Side-chain replacements in a minibinder against a lipopolysaccharide-assembly protein

The target was a lipopolysaccharide-assembly protein from the Bacteroidota/Chlorobiota group.

Target sequence: MQIKIKVIILFILLGATTCKNVSYTLSGSTASGTIQVVNFNNIAGNGPPNLSQKLTEDLKSYYLQNSRLRITNSEADYIVEGDVVGYQVTPLAPTAQDQAAQTRITITVKVRFTDNKEISNNFEQSFSNYADFPQTTSLAAAETQKVQEIFDKIIFDIFQKTVANW

Starting minibinder sequence: NPPPSPGEVTRESVRAAVDTFRENMEEILEEYGGEELEEDFEELMEDLDELIEDADDSDMYLVYKGAVKRRQNFLASVLN

Co-folded model of the target and the binder:
């Protein structure tokens, strides 16, 4: 008799509106309680506008979607804060094949994590990652998508270090 | 139906969406659910209530997306 409830649930899921983030992942955390993500600042002196605001919002969203944590701006069990400290756009040498070379965007974020329930989990660490695109594509055309790719990697690493790795 | 834009999401609209989900699911679970599934559902509803309560109004779009994901995870677990 569980078949009827499974069919009903399937129809509810099929009725959901389109959502690009419906992908099923095996990663996640049972971490619960409250987390404050303090707004990140861009002190790199470079990068697109709102870079650090995007990082802050994406990090909050990742915690909300991949754990049982609740976001708060007051007295929290966990505090994540930091800065974007590096934003570099670097040409990469072409291969021996031809003149089509890559451009690399590299982002470095310095993070301070506070666990108010267990001080030995506190840390301060830099997280860095990159994404490449062909030099035939302008930075303006590629930057938004590549920043998203880089932030997905950095945010995963922050999540694993903060609430999943223990 | 498309998802709401960030400007359309308020604390009241998130609360209303969660309340509607609770009402719809309680009817289904009363007729077809078991005790374990009902307990898991009540845990989900408590988590969603706390999620809304703890966040600022300015974070309600993020809370909405988180709630949708947690709801989908619960529904997927029933199908498994």

All structures and effects described here were computed with a predictive model, not measured, and real binding may differ.

P2N/M25F was predicted to be neutral for binding. Binder position 2, in a loop, made no lasting contact with the target as either proline or asparagine. Met25, in the binder's first helix, had rested against target Ile9, whereas the more rigid phenylalanine found no stable partner. That hydrophobic contact appeared dispensable, and the starting design remained the running best.

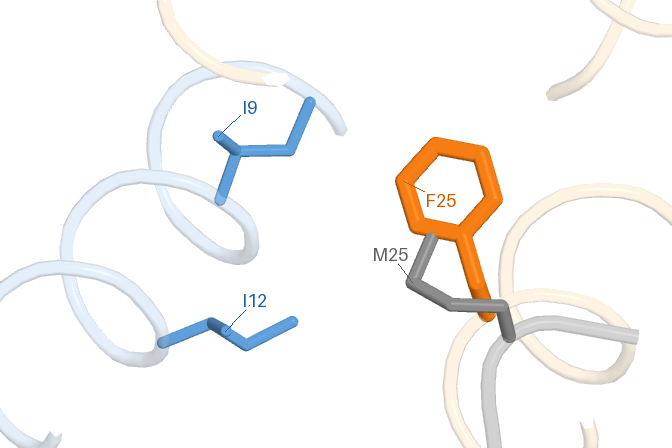
M25F beside target Ile9 and Ile12, with the old side chain in gray, the new one in orange and target residues in blue. Throughout, dashed lines are the polar contacts of just the one model drawn; a bond that most other predictions lack is treated as absent in the text.

Predicted affinity following E50Q/D56N was lower, and the mutant was set aside. In the binder's second helix, Gln50 still lay against target Arg70 but could not keep the salt bridge made by Glu50. In the following loop, Asp56 had hydrogen-bonded to target Asn73, which Asn56 only grazed. A new contact between binder Leu79 and target Leu13 did not compensate. Exchanging acids for neutral amides probably weakened this polar patch, although the two replacements could not be separated.

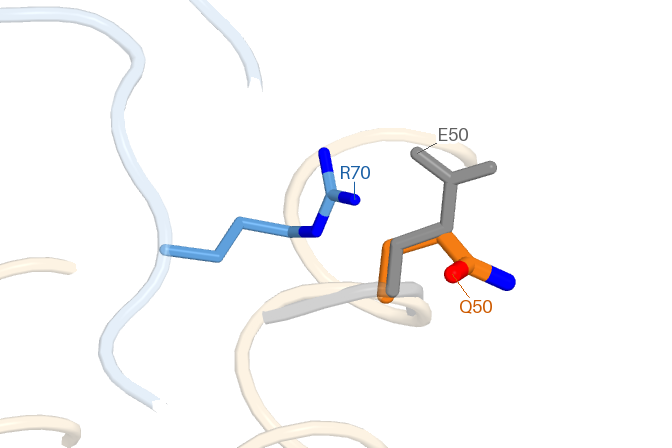
E50Q shown with target Arg70.

With K65R/K69V, the binder's modelled hold on the target was far looser, and no reliable complex emerged. Both positions lay in the binder's third helix. Lys65 had only brushed target Ser61 and Gln65, while Lys69 had hydrogen-bonded to the backbone of target Ser23 and lain against Gln65. A short, nonpolar valine side chain cannot supply that bond, which offered one explanation, but the arginine may also have contributed.

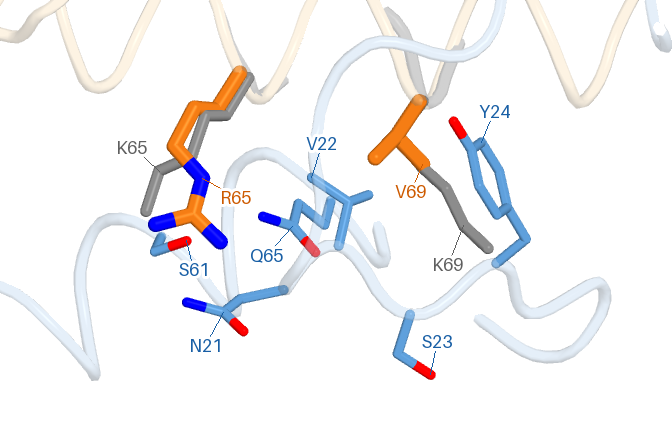
K65R and K69V near target Ser23, Ser61 and Gln65.

R70W/Q72F appeared to hurt predicted binding severely, leaving the binder's position uncertain. Binder Arg70, in the third helix, had hydrogen-bonded to the backbone of target Leu64, Ser67 and Leu69 and leaned on Arg68. Binder Gln72 had been only marginally in contact with target Leu13 and Val22. Tryptophan cannot reproduce the spread of hydrogen-bond donors that arginine offers, so loss of this anchor was the likelier cause, though it was not tested alone.

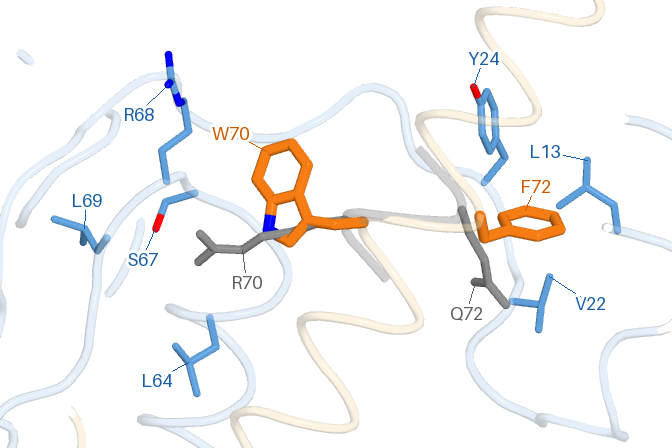
R70W and Q72F laid onto the earlier design's pose, with target Leu13, Val22, Leu64 and Ser67 to Leu69.

Modelled engagement of the target by the N73F/L79Y mutant waned sharply, with no dependable binding arrangement. Binder Asn73 had skimmed target Gln65. Leu79, near the end of the third helix, had fitted against Lys6, Ile9 and Leu10 of the target's N-terminal helix. Tyrosine may have been too large or polar for that mostly aliphatic surface, or phenylalanine may have been poorly suited to the polar surroundings of position 73.

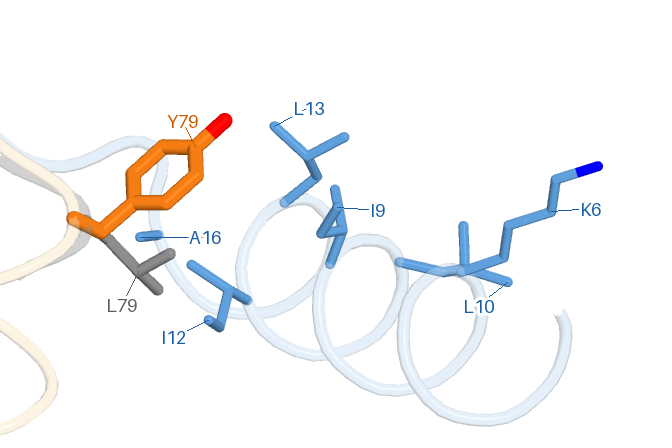
L79Y among target Lys6, Ile9, Leu10 and Leu13.

V63I/L75M was computed to be strongly unfavorable for binding, and the model could not place the mutant convincingly. In the binder's third helix, Val63 had lightly touched target Leu64, and Leu75 had nestled against target Ile9 and Leu13. Both replacements preserved hydrophobic character, so the contacts did not readily explain so large an effect.

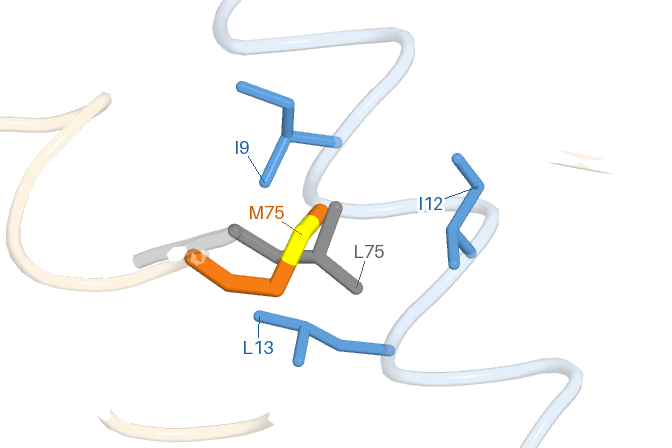
L75M with target Ile9, Ile12 and Leu13.

Expected affinity following L29V/D59H was much lower, and the complex was no longer well defined. Leu29, in the binder's first helix, had made only a glancing contact with target Ile5. Asp59, in the third, had formed a salt bridge with target Lys60. Histidine lacks the negative charge for that pairing, a plausible source of the loss, although valine's weaker preference for helices could also have mattered.

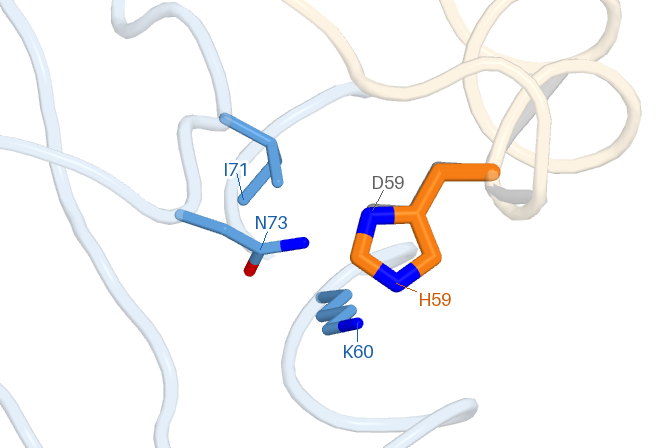
D59H laid onto the earlier design's pose, near target Lys60, Ile71 and Asn73.

The A55G/L75M mutant had a far looser predicted hold on the target and no trustworthy docked position. Binder Ala55 had sat in a loop just within reach of target Ile71, and glycine may have made that loop more flexible. Leu75, the partner of target Ile9 and Leu13, was again replaced by methionine. The repeated result suggested that leucine's branched shape mattered there, although a second replacement accompanied it each time.

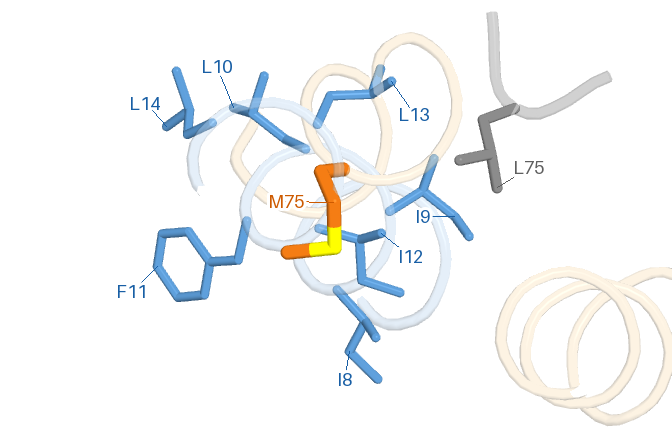
L75M laid onto the earlier design's pose, beside the target segment from Ile8 to Leu14.

D54G/K65L seemed to damage predicted binding heavily, and the model settled on no clear complex. Asp54, in the binder's second helix, had lain against target Arg70 and formed a salt bridge with it. Glycine removed that side chain and may also have destabilized the helix. Binder Lys65 had only faint contacts with target Ser61 and Gln65, but both mutants altering it fared badly, so it could not be dismissed.

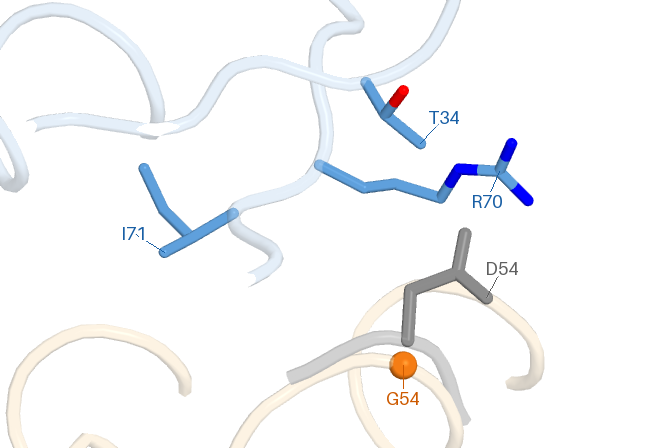
D54G with target Thr34, Arg70 and Ile71.

Predicted engagement by the I28M/L37F mutant persisted essentially unchanged. In the binder's first helix, Met28 kept the contacts of Ile28 with target Ile5 and Ile8 and extended to Ile12. In the second helix, Phe37 traded a faint contact with target Ile5 for faint ones with Gln2 and Lys6, and binder Glu36 gained a hydrogen bond to Gln2. These additions brought no evident benefit, and the starting design was retained.

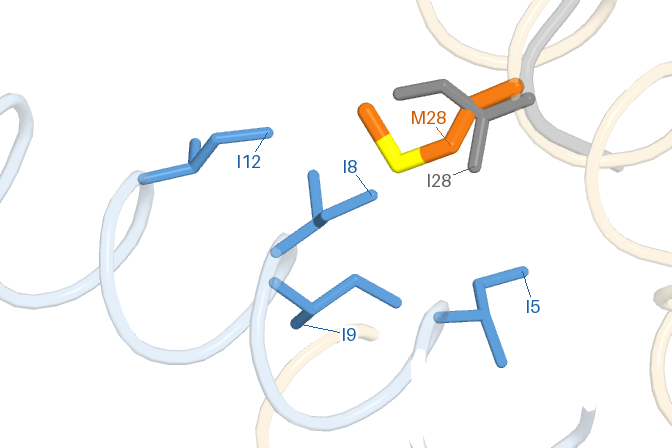
I28M against target Ile5, Ile8, Ile9 and Ile12.

Y32D/V68E was predicted to be favorable for binding and became the running best. Tyr32, in the binder's first helix, had covered target Lys4, Ile5 and Ile8, whereas Asp32 only brushed Gln2 and Ile5. Neighboring binder Glu31 gained a salt bridge with target Lys4 and a contact with Ile5, and Asp54 gained a backbone hydrogen bond to target Thr72. Position 68, in the third helix, had no lasting contact as valine or glutamate. Added negative charge may have suited this basic target surface, but neither replacement could be credited alone.

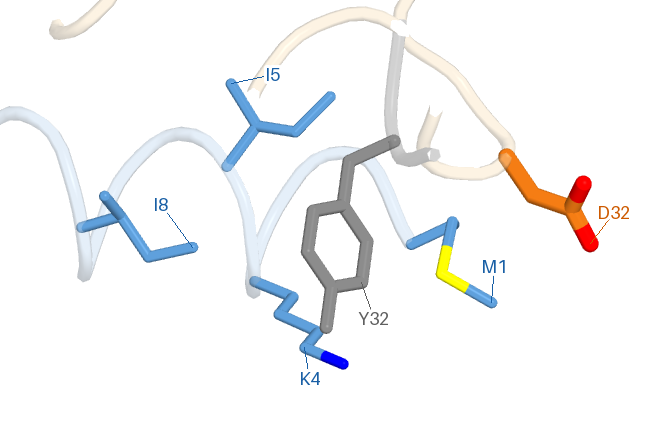
Y32D near target Met1, Lys4, Ile5 and Ile8.

Computed affinity following D32E/A67V was about the same as that of the running best, which was kept. Binder Glu32 lost the faint contacts of Asp32, and position 67 in the third helix stayed clear of the target. The binding arrangement shifted, separating binder Ile28 from target Ile8 and binder Glu31 from Lys4 and Ile5. The salt bridge to Lys4 therefore seemed inessential.

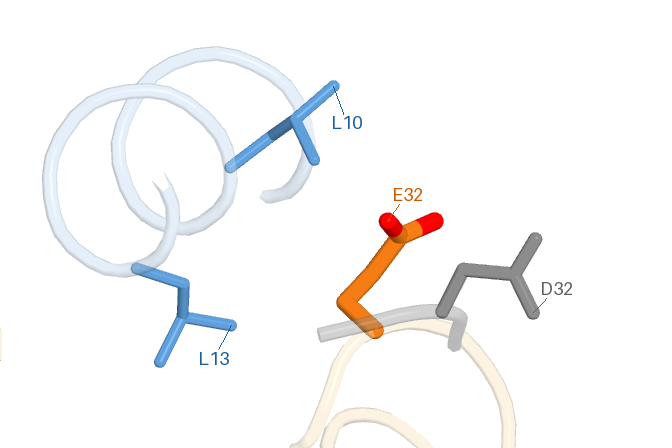
D32E with target Leu10 and Leu13, the old binder laid onto the new pose.

D54H/N73M greatly loosened the modelled hold on the target, and no credible complex was obtained. Binder Asn73 had no persistent contact in the running best, while Asp54 paired with target Arg70 and made the backbone hydrogen bond to Thr72. Histidine, like glycine earlier, removed the charge facing that arginine. This supported a need for an acid at position 54, with the caveat that both mutants altering Asn73 also did poorly.

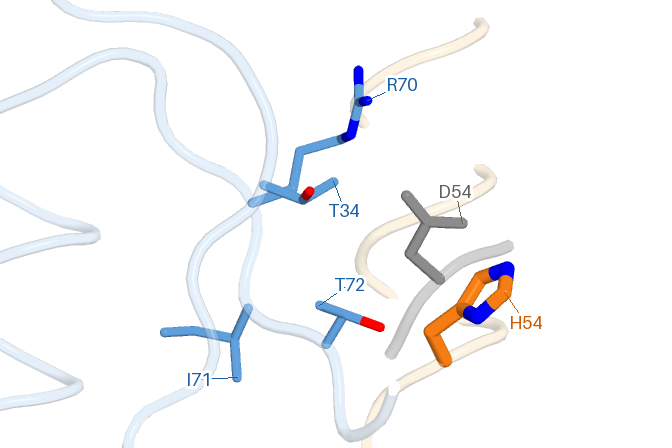
D54H beside target Thr34, Arg70, Ile71 and Thr72.

D32E/D47A appeared very harmful to predicted binding, with the binder's placement unresolved. Binder Asp32 had scarcely reached target Gln2 and Ile5, while Asp47, in the second helix, had formed a salt bridge with target Arg68. Because D32E had been tolerated alongside A67V, the loss pointed mainly to D47A, which removed a countercharge for that arginine.

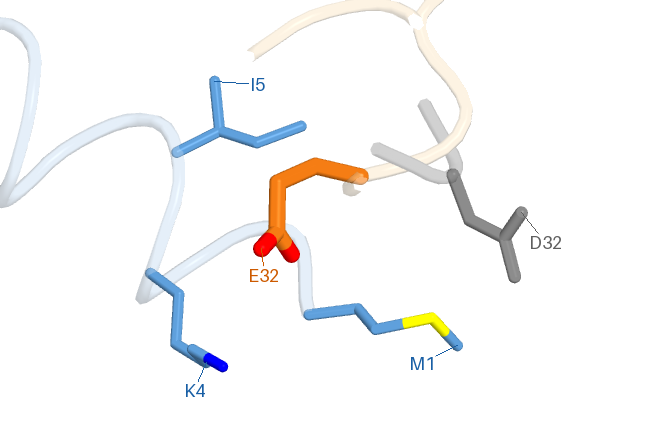
D32E near target Met1, Lys4 and Ile5.

Modelled engagement by the I28A/D32Y mutant stayed about level, and the running best was unchanged. The small Ala28 kept contact with target Ile8 but lost Ile5. The restored Tyr32 spread over target Met1, Lys4, Ile5 and Ile8, and binder Met25 settled against Ile9, while Glu31 lost its contacts with Lys4 and Ile5. Aromatic packing and charge pairing may have been comparable alternatives here, so the earlier gain could not simply be assigned to Asp32.

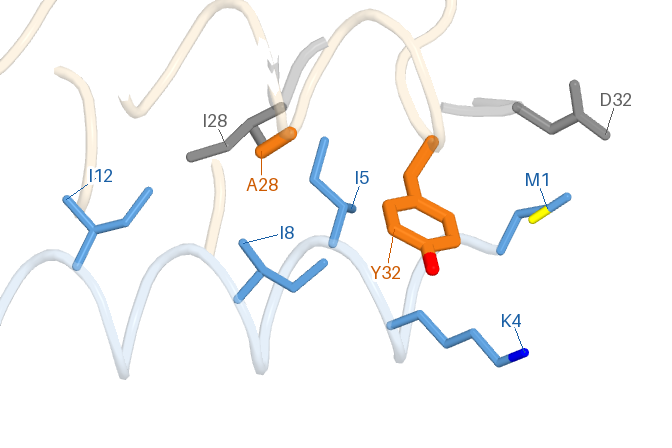
I28A and D32Y with target Met1, Lys4, Ile5, Ile8 and Ile12.

N24A/M25F was computed to be favorable for binding and was carried forward. In the binder's first helix, Asn24 had made no stable contact and Met25 had only grazed target Ile9. In a shifted arrangement, Ala24, Phe25 and the unchanged Phe21 all gathered around target Leu10. Binder Ile28 moved from target Ile8 to Ile3 and Lys6, and Glu31 exchanged Lys4 for Lys6. The new hydrophobic cluster plausibly explained the gain. Since M25F had brought no benefit alongside P2N, it may have depended on the nonpolar, helix-favoring Ala24 or on the replacements already adopted.

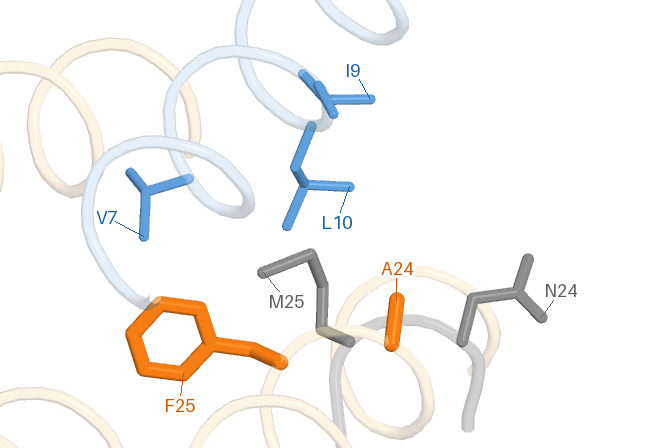
N24A and M25F beside target Val7, Ile9 and Leu10.

This mutant, carrying N24A/M25F/Y32D/V68E, was the best design overall. It was predicted to bind far better than the starting design, and its interface was modelled with confidence.

Final minibinder sequence: NPPPSPGEVTRESVRAAVDTFREAFEEILEEDGGEELEEDFEELMEDLDELIEDADDSDMYLVYKGAEKRRQNFLASVLN

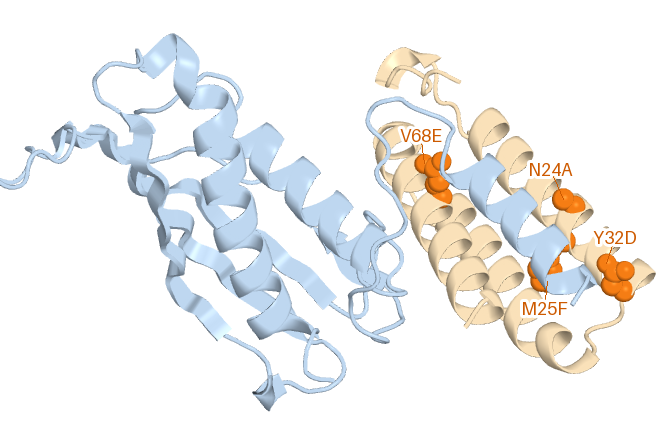
The whole final complex, with the target in pale blue, the binder in pale orange and side chains that differ from the start as orange spheres.

The predictions favored a binder that met the target's basic residues with acids. Binder Glu43 and Asp47 paired with target Arg68, Glu50 and Asp54 with Arg70, Asp59 with Lys60, and, less critically, Glu31 and Asp32 with Lys6. Binder Asp56 hydrogen-bonded to target Asn73, and binder Arg70 supplied donors to the backbone of target Leu64, Ser67 and Leu69. The target's N-terminal helix called for nonpolar partners: binder Phe21, Ala24 and Phe25 around Leu10, Ile28 against Ile3, and Leu75, Val78 and Leu79 along a face formed by Val7, Ile8, Leu10 and Phe11.

Binder positions 28 and 32 tolerated varied side chains. With the reservation that replacements were always tested in pairs, the predictions argued against removing the acids at binder positions 47, 50, 54, 56 and 59, replacing Lys69 or Arg70 with hydrophobic residues, or exchanging Leu75 for methionine or Leu79 for tyrosine. They also favored leaving Lys65 and Asn73 in place, despite their sparse contacts.